Q: How can a helical minibinder grip a site made mostly of loops, where oily aromatic rings sit among polar groups that need hydrogen bonds? The target is a peptidase M23 domain-containing protein from Longimycelium tulufanense, possibly just one domain of it.

Target: MPVRSAEANSRPQFQLPFQCGQKWRAVTRDNHSPNPHSLDLFRVGGETSGQPVLASAAGQVRLSGWDSGGGWMVEIDHGSDWGTSYLHLIEKSTAEEGQRVERGQQIGIVGSSGASSAPHLHYQQWIGHQNNTVRAVFNGVEVTVAPGKDEILTSHNCFWDFSDGTGPWH

Starting binder: MSAEQILEEAKILLEGAEEFYDKNRDDMTDEERAEFEKAIRDIRDAIDSGASAEELKRALKAFYDLKMKYLEKKENQ

In silico complex, binder last:
Amino acid sequence: MPVRSAEANSRPQFQLPFQCGQKWRAVTRDNHSPNPHSLDLFRVGGETSGQPVLASAAGQVRLSGWDSGGGWMVEIDHGSDWGTSYLHLIEKSTAEEGQRVERGQQIGIVGSSGASSAPHLHYQQWIGHQNNTVRAVFNGVEVTVAPGKDEILTSHNCFWDFSDGTGPWH
Amino acid sequence: MSAEQILEEAKILLEGAEEFYDKNRDDMTDEERAEFEKAIRDIRDAIDSGASAEELKRALKAFYDLKMKYLEKKENQ
């Protein structure tokens, strides 16, 4: 009996993958790959290209490399079959496959590499496999983004971490 | 982190707490709403009084714990 199926139900506490306080416009479309739950993220009130990309939650880097569609990209395994994907980075991430990262740790820089017509971050939250991308939840709040319905999101990916009762501050 | 940076991020986290509550309050019990409103007020009061990093952490943690309890309950429905 695989124990992994019982572990797949808990969603990690994901935060927006950008610096604390930044505002980003989330956009999707009917034919978004792999499905419309995938998000294209554009910075509000500043330059999109060049912004740090931060891990949405702690996990282990599953993939760090080049893809013809996704460009420079990272995938993080968050346990319990959850993962996140970060595409179109400006260059290869310094985070290596197998490396453990903490929430808020920089894993890349927003670019337009691969099959991308303008700087943005393509971002997915998925279960089991990246093709099973599901509706994103940030800071415990489900996104309302849908084709034709953009949403502005504020990052709460801040230095405070209370998941084990200690936080990053001592 | 400087005291100023700690306080600035606490303000951002307060906004996130308020957003979380506003989005979920209609699905909460009266007791849950009261608990969340108190936790949010305590964060705001700590920020407004210039409380120490320890006091800010305690107020933010209290909210975080309530949020995790609520989300766990909601996932089991």

A: It has to cover the rings while leaving the polar groups satisfied. Every structure and outcome here is a computed prediction, untested by experiment. Each mutant is built on and compared with the incumbent, the best design so far.

Q: Binder Ile6, in helix 1, rests against target Phe159 and Trp160. What does I6V do?

A: It is predicted to be harmless, without displacing the starting design. Valine keeps Trp160 and trades Phe159 for target Trp169, so one aromatic contact may replace another.

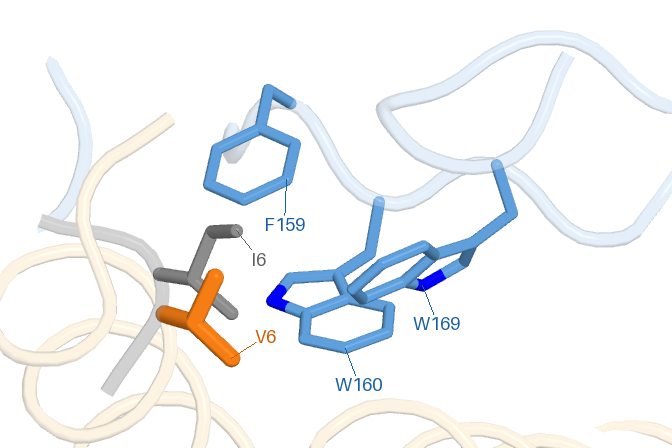
I6V, with the old side chain in gray, the new one in orange, and target Phe159, Trp160 and Trp169 in blue. The close-ups each come from a single predicted structure, whose polar contacts are dashed; a bond that most other predictions lack is treated as absent in the text.

Q: Leu13, on the same helix, lies against target Cys158 and Trp160. What about L13A?

A: The mutant is predicted to bind worse. Alanine only grazes Trp160, and although binder Ala10 and Leu56 now meet that residue, they apparently cannot replace leucine's nonpolar bulk.

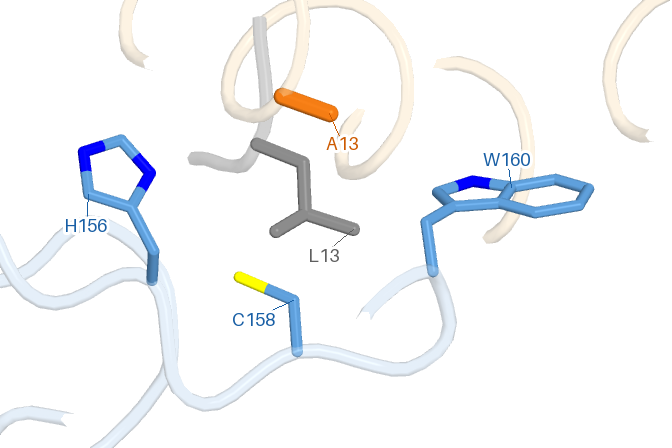
L13A beside target His156, Cys158 and Trp160.

Q: In helix 3, binder Ala53 contacts target Trp169. How does A53Y fare?

A: It is level by the score and is not kept. Tyrosine reaches target Trp160 as well, while binder Glu9 loses its packing against target Phe159, so the changes may cancel.

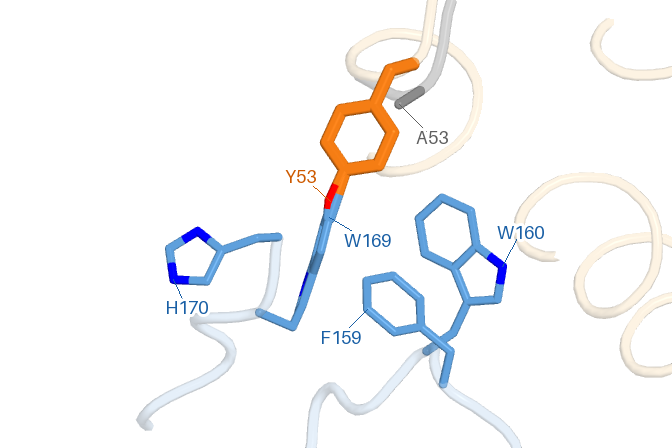
A53Y near target Trp160 and Trp169.

Q: Back in helix 1, Ile12 sits against target Cys20 and Gly21. What happens with I12M?

A: The predicted effect is strongly negative. The mutant cannot be placed reliably on the target, so its contacts offer no explanation. Possibly this spot needs isoleucine's compact, branched shape.

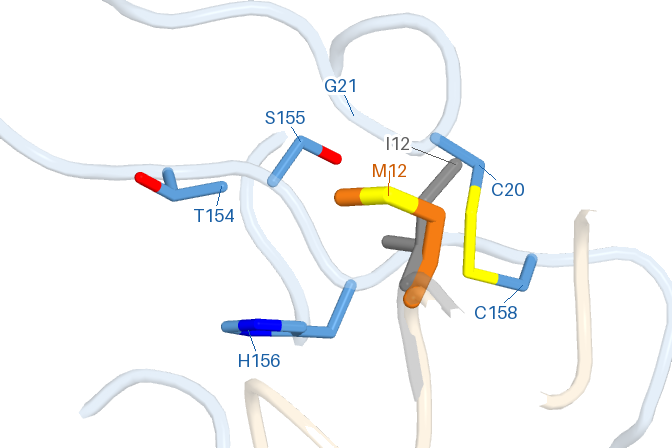
I12M with target Cys20, Gly21, His156 and Cys158.

Q: Glu19, also in helix 1, just brushes target His156. And E19H?

A: This mutant is predicted to bind far better and becomes the incumbent. His19 lies against target Val141, and binder Glu15 gains a hydrogen bond to His156, though Ile6 loses target Phe159. A largely neutral ring probably suits valine better than a carboxylate does, and removing a nearby negative charge may help Glu15 settle.

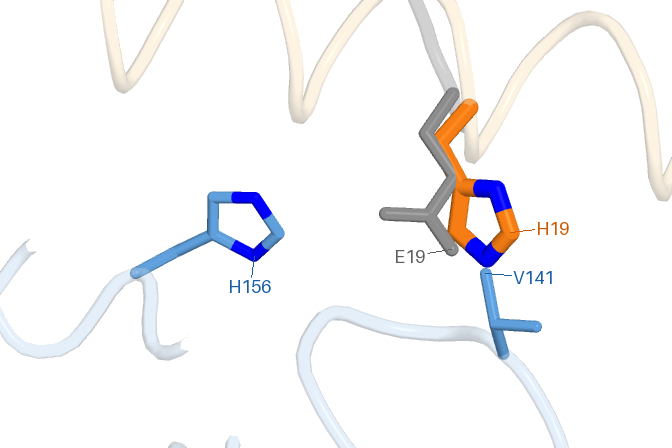
E19H beside target Val141 and His156.

Q: Ala10 in helix 1 makes only glancing contact with target Trp160. What does A10Q give?

A: It is inferior to the E19H incumbent by the score. Glutamine engages Trp160 no further, and binder Glu9 loses packing against target Cys158 and Phe159. The longer polar side chain may unsettle its neighbor.

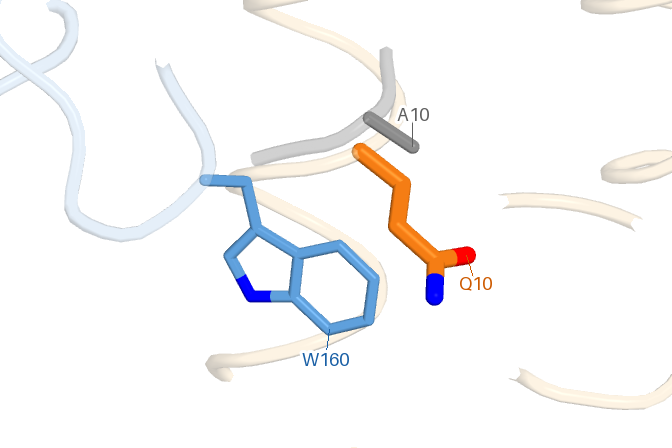
A10Q next to target Trp160.

Q: Farther along helix 1, Asn24 skims target Gly140 and Val141. How about N24K?

A: The predicted effect is positive, so the incumbent now carries E19H+N24K. Lys24 hydrogen-bonds to the backbone of Gly140 and forms a salt bridge with target Glu142. Lysine's reach and positive charge seem to suit this acidic spot.

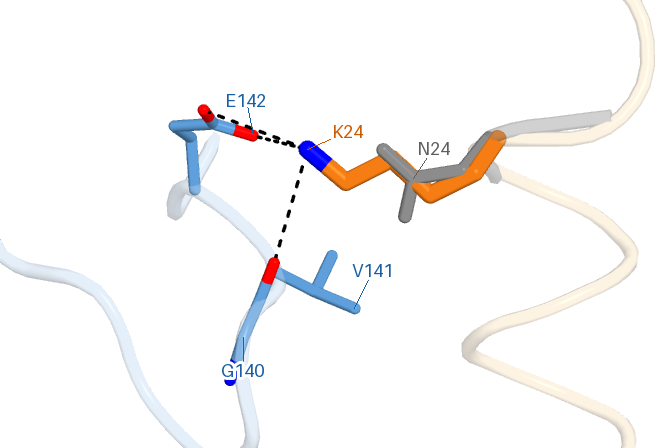
N24K with target Gly140, Val141 and Glu142.

Q: Binder Glu75, in helix 3, hydrogen-bonds to target Ser10. What follows from E75A?

A: Predicted binding is about the same, and the incumbent stays. Alanine has no lasting contact with the target, which suggests the bond is worth little, perhaps because water can replace it.

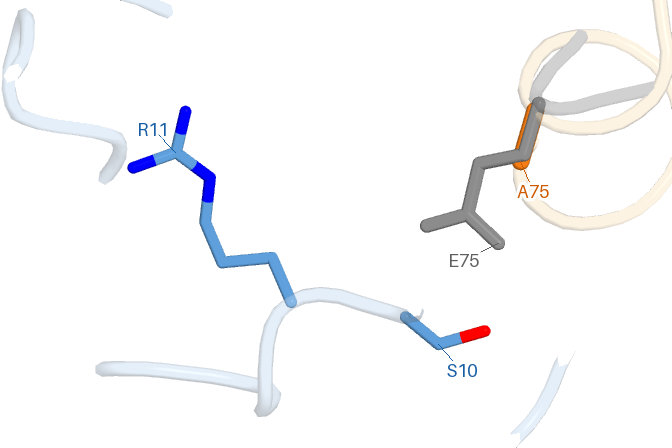
E75A near target Ser10 and Arg11.

Q: Gly16 in helix 1 lightly contacts target Asn139 and His156. What does G16Y do?

A: It is predicted to be very harmful. Tyrosine meets both residues and target Phe162, and hydrogen-bonds to the Asn139 backbone. Meanwhile binder Leu13 shifts from target Cys158 toward Asp161 and Phe162, and binder Lys61 loses Phe162. The ring probably forces the helices out of their seat, so new contacts need not mean a better fit.

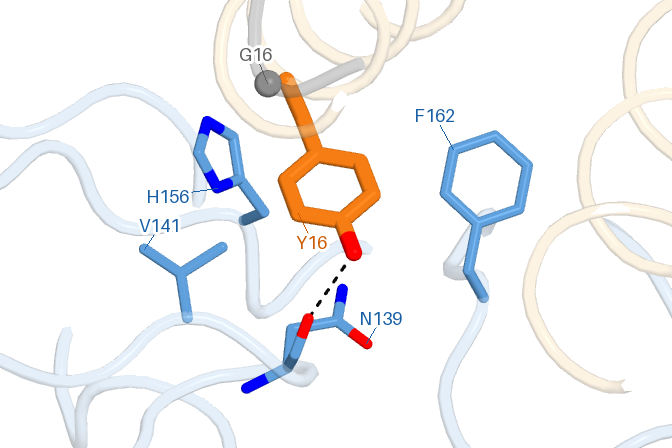
G16Y among target Asn139, Val141, His156 and Phe162.

Q: Leu71 in helix 3 grazes target Gln13 and Gly140. And L71D?

A: This one is predicted to bind worse. Asp71 and binder Lys67 both hydrogen-bond to Gln13, but Lys67 loses its bond to target Asn139. Binder Met68 and Tyr64 also lose their packing against target Gln13 and Ser163, respectively. The new charge seems to disrupt a useful arrangement.

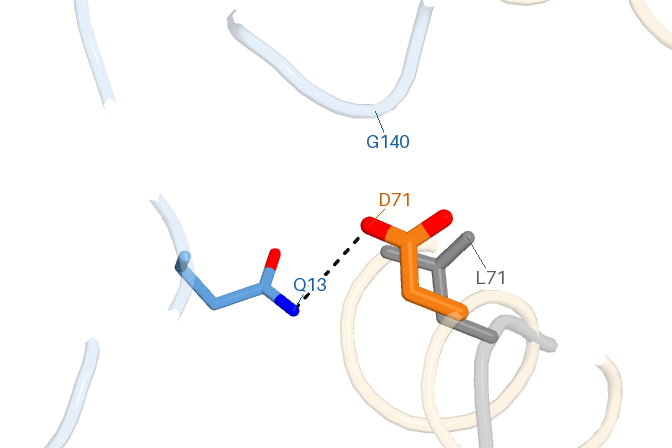
L71D beside target Gln13 and Gly140.

Q: Glu15 in helix 1 has that hydrogen bond to target His156. How does E15Y compare?

A: It is far inferior by the score. Tyrosine lies against target Thr154 and the bond to His156 disappears, suggesting that packing here is a poor substitute for the polar pairing.

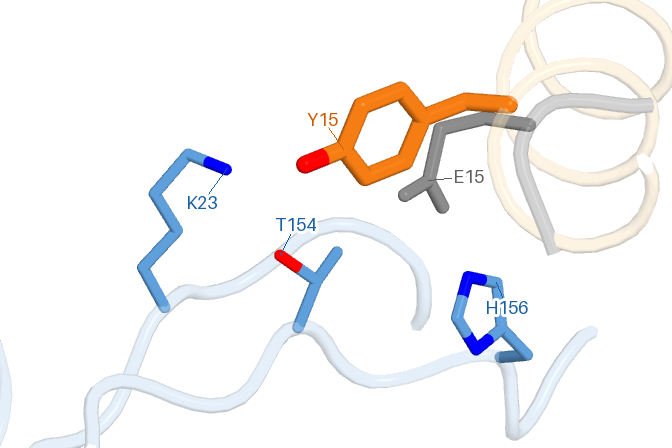
E15Y with target Lys23, Thr154 and His156.

Q: Binder Lys61, in helix 3, leans on target Phe162. What about K61G?

A: The predicted effect is neutral, and lysine stays. Glycine hardly reaches Phe162, but other helix 3 residues also cover that ring, which may make this side chain dispensable.

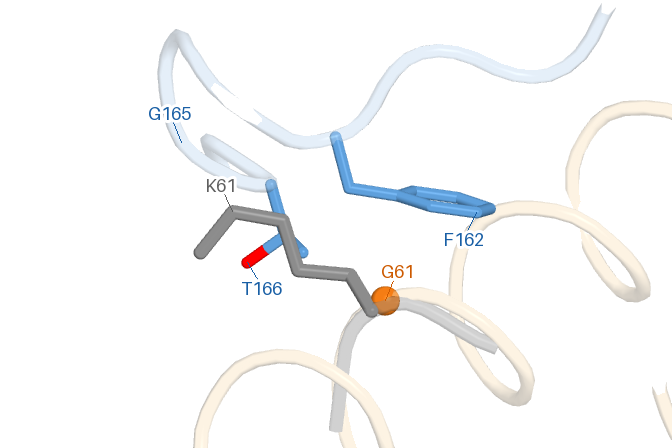
K61G near target Phe162, Gly165 and Thr166.

Q: A turn away, Lys57 lies across target Trp160 and Phe162. What happens with K57D?

A: It ties with the incumbent by the score and is not adopted. Aspartate hydrogen-bonds to Trp160 and contacts target Trp169, while binder Glu9 and Ala10 close against Trp160. These gains plausibly offset the lost packing.

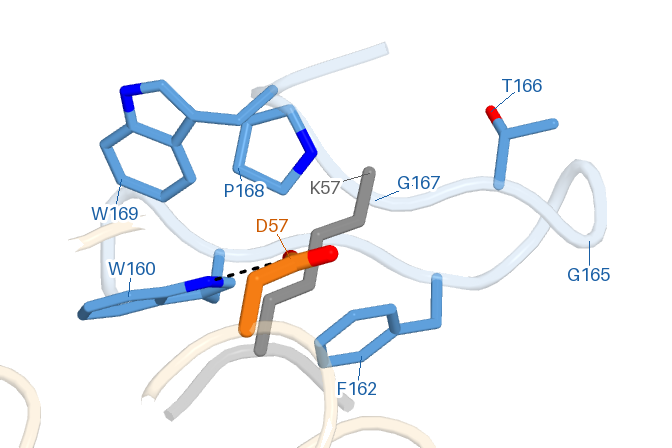
K57D with target Trp160, Phe162 and Trp169.

Q: Returning to binder Glu15, the partner of target His156, what does E15T do?

A: It is predicted to be harmful, though less so than tyrosine. Threonine scarcely reaches His156, and a new bond to that residue from the backbone of binder Gly16 apparently does not compensate. Both replacements point to a need for glutamate's length and hydrogen-bonding tip.

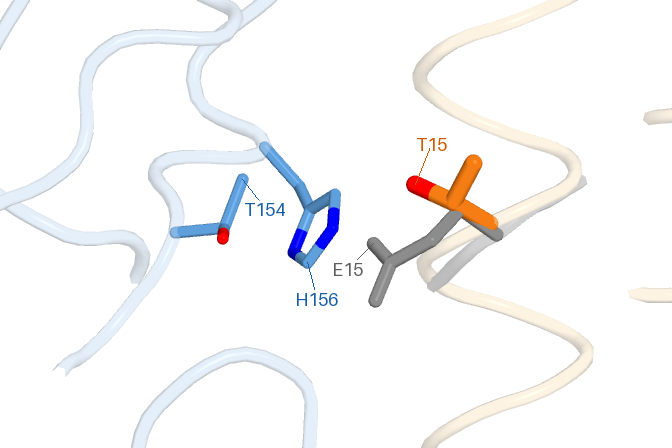
E15T beside target Thr154 and His156.

Q: And E75L, replacing the helix 3 glutamate that bonds to target Ser10?

A: Predicted binding is essentially unchanged, so glutamate remains. Leucine only brushes Ser10, and as with alanine, losing the bond seems to cost little.

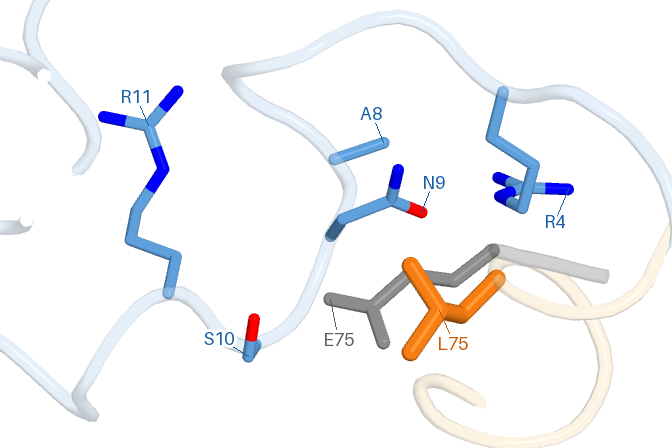
E75L near target Asn9, Ser10 and Arg11.

Q: Which design is best overall?

A: The one carrying E19H+N24K, which has a confidently modelled interface and is predicted to bind far better than the start.

Final binder: MSAEQILEEAKILLEGAEHFYDKKRDDMTDEERAEFEKAIRDIRDAIDSGASAEELKRALKAFYDLKMKYLEKKENQ

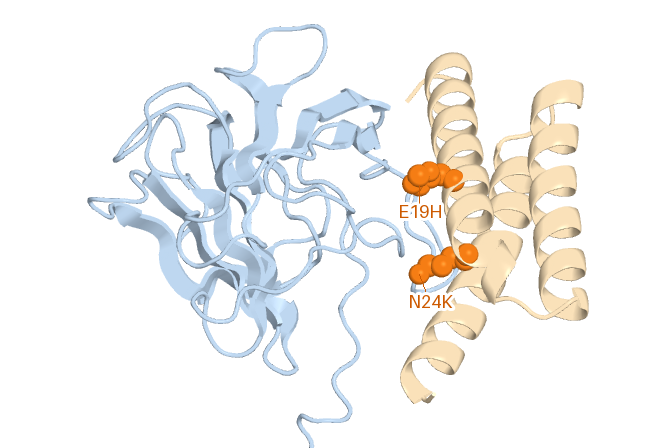
The final complex, with the target in pale blue, the binder in pale orange, and the E19H+N24K side chains as orange spheres.

Q: What does this target want from a binder?

A: The predictions favor a closely fitted helix 1, with branched Ile12 against target Cys20 and Gly21, bulky nonpolar Leu13 against Cys158 and Trp160, and tiny Gly16 facing His156. Around that core, they favor binder Glu15 bonding to target His156, the ring of His19 against Val141, and positive Lys24 reaching Glu142.

Helix 3 covers target Trp160 and Phe162 with Leu60, and Phe162 with Tyr64, although neither position is tested. Binder positions 6, 53, 57, 61 and 75 tolerate the replacements tried. The predictions argue against shrinking Leu13, putting methionine at 12 or a large ring at 16, giving up the Glu15 bond, and introducing glutamine at 10 or aspartate at 71, where the neighbors' contacts appear to suffer.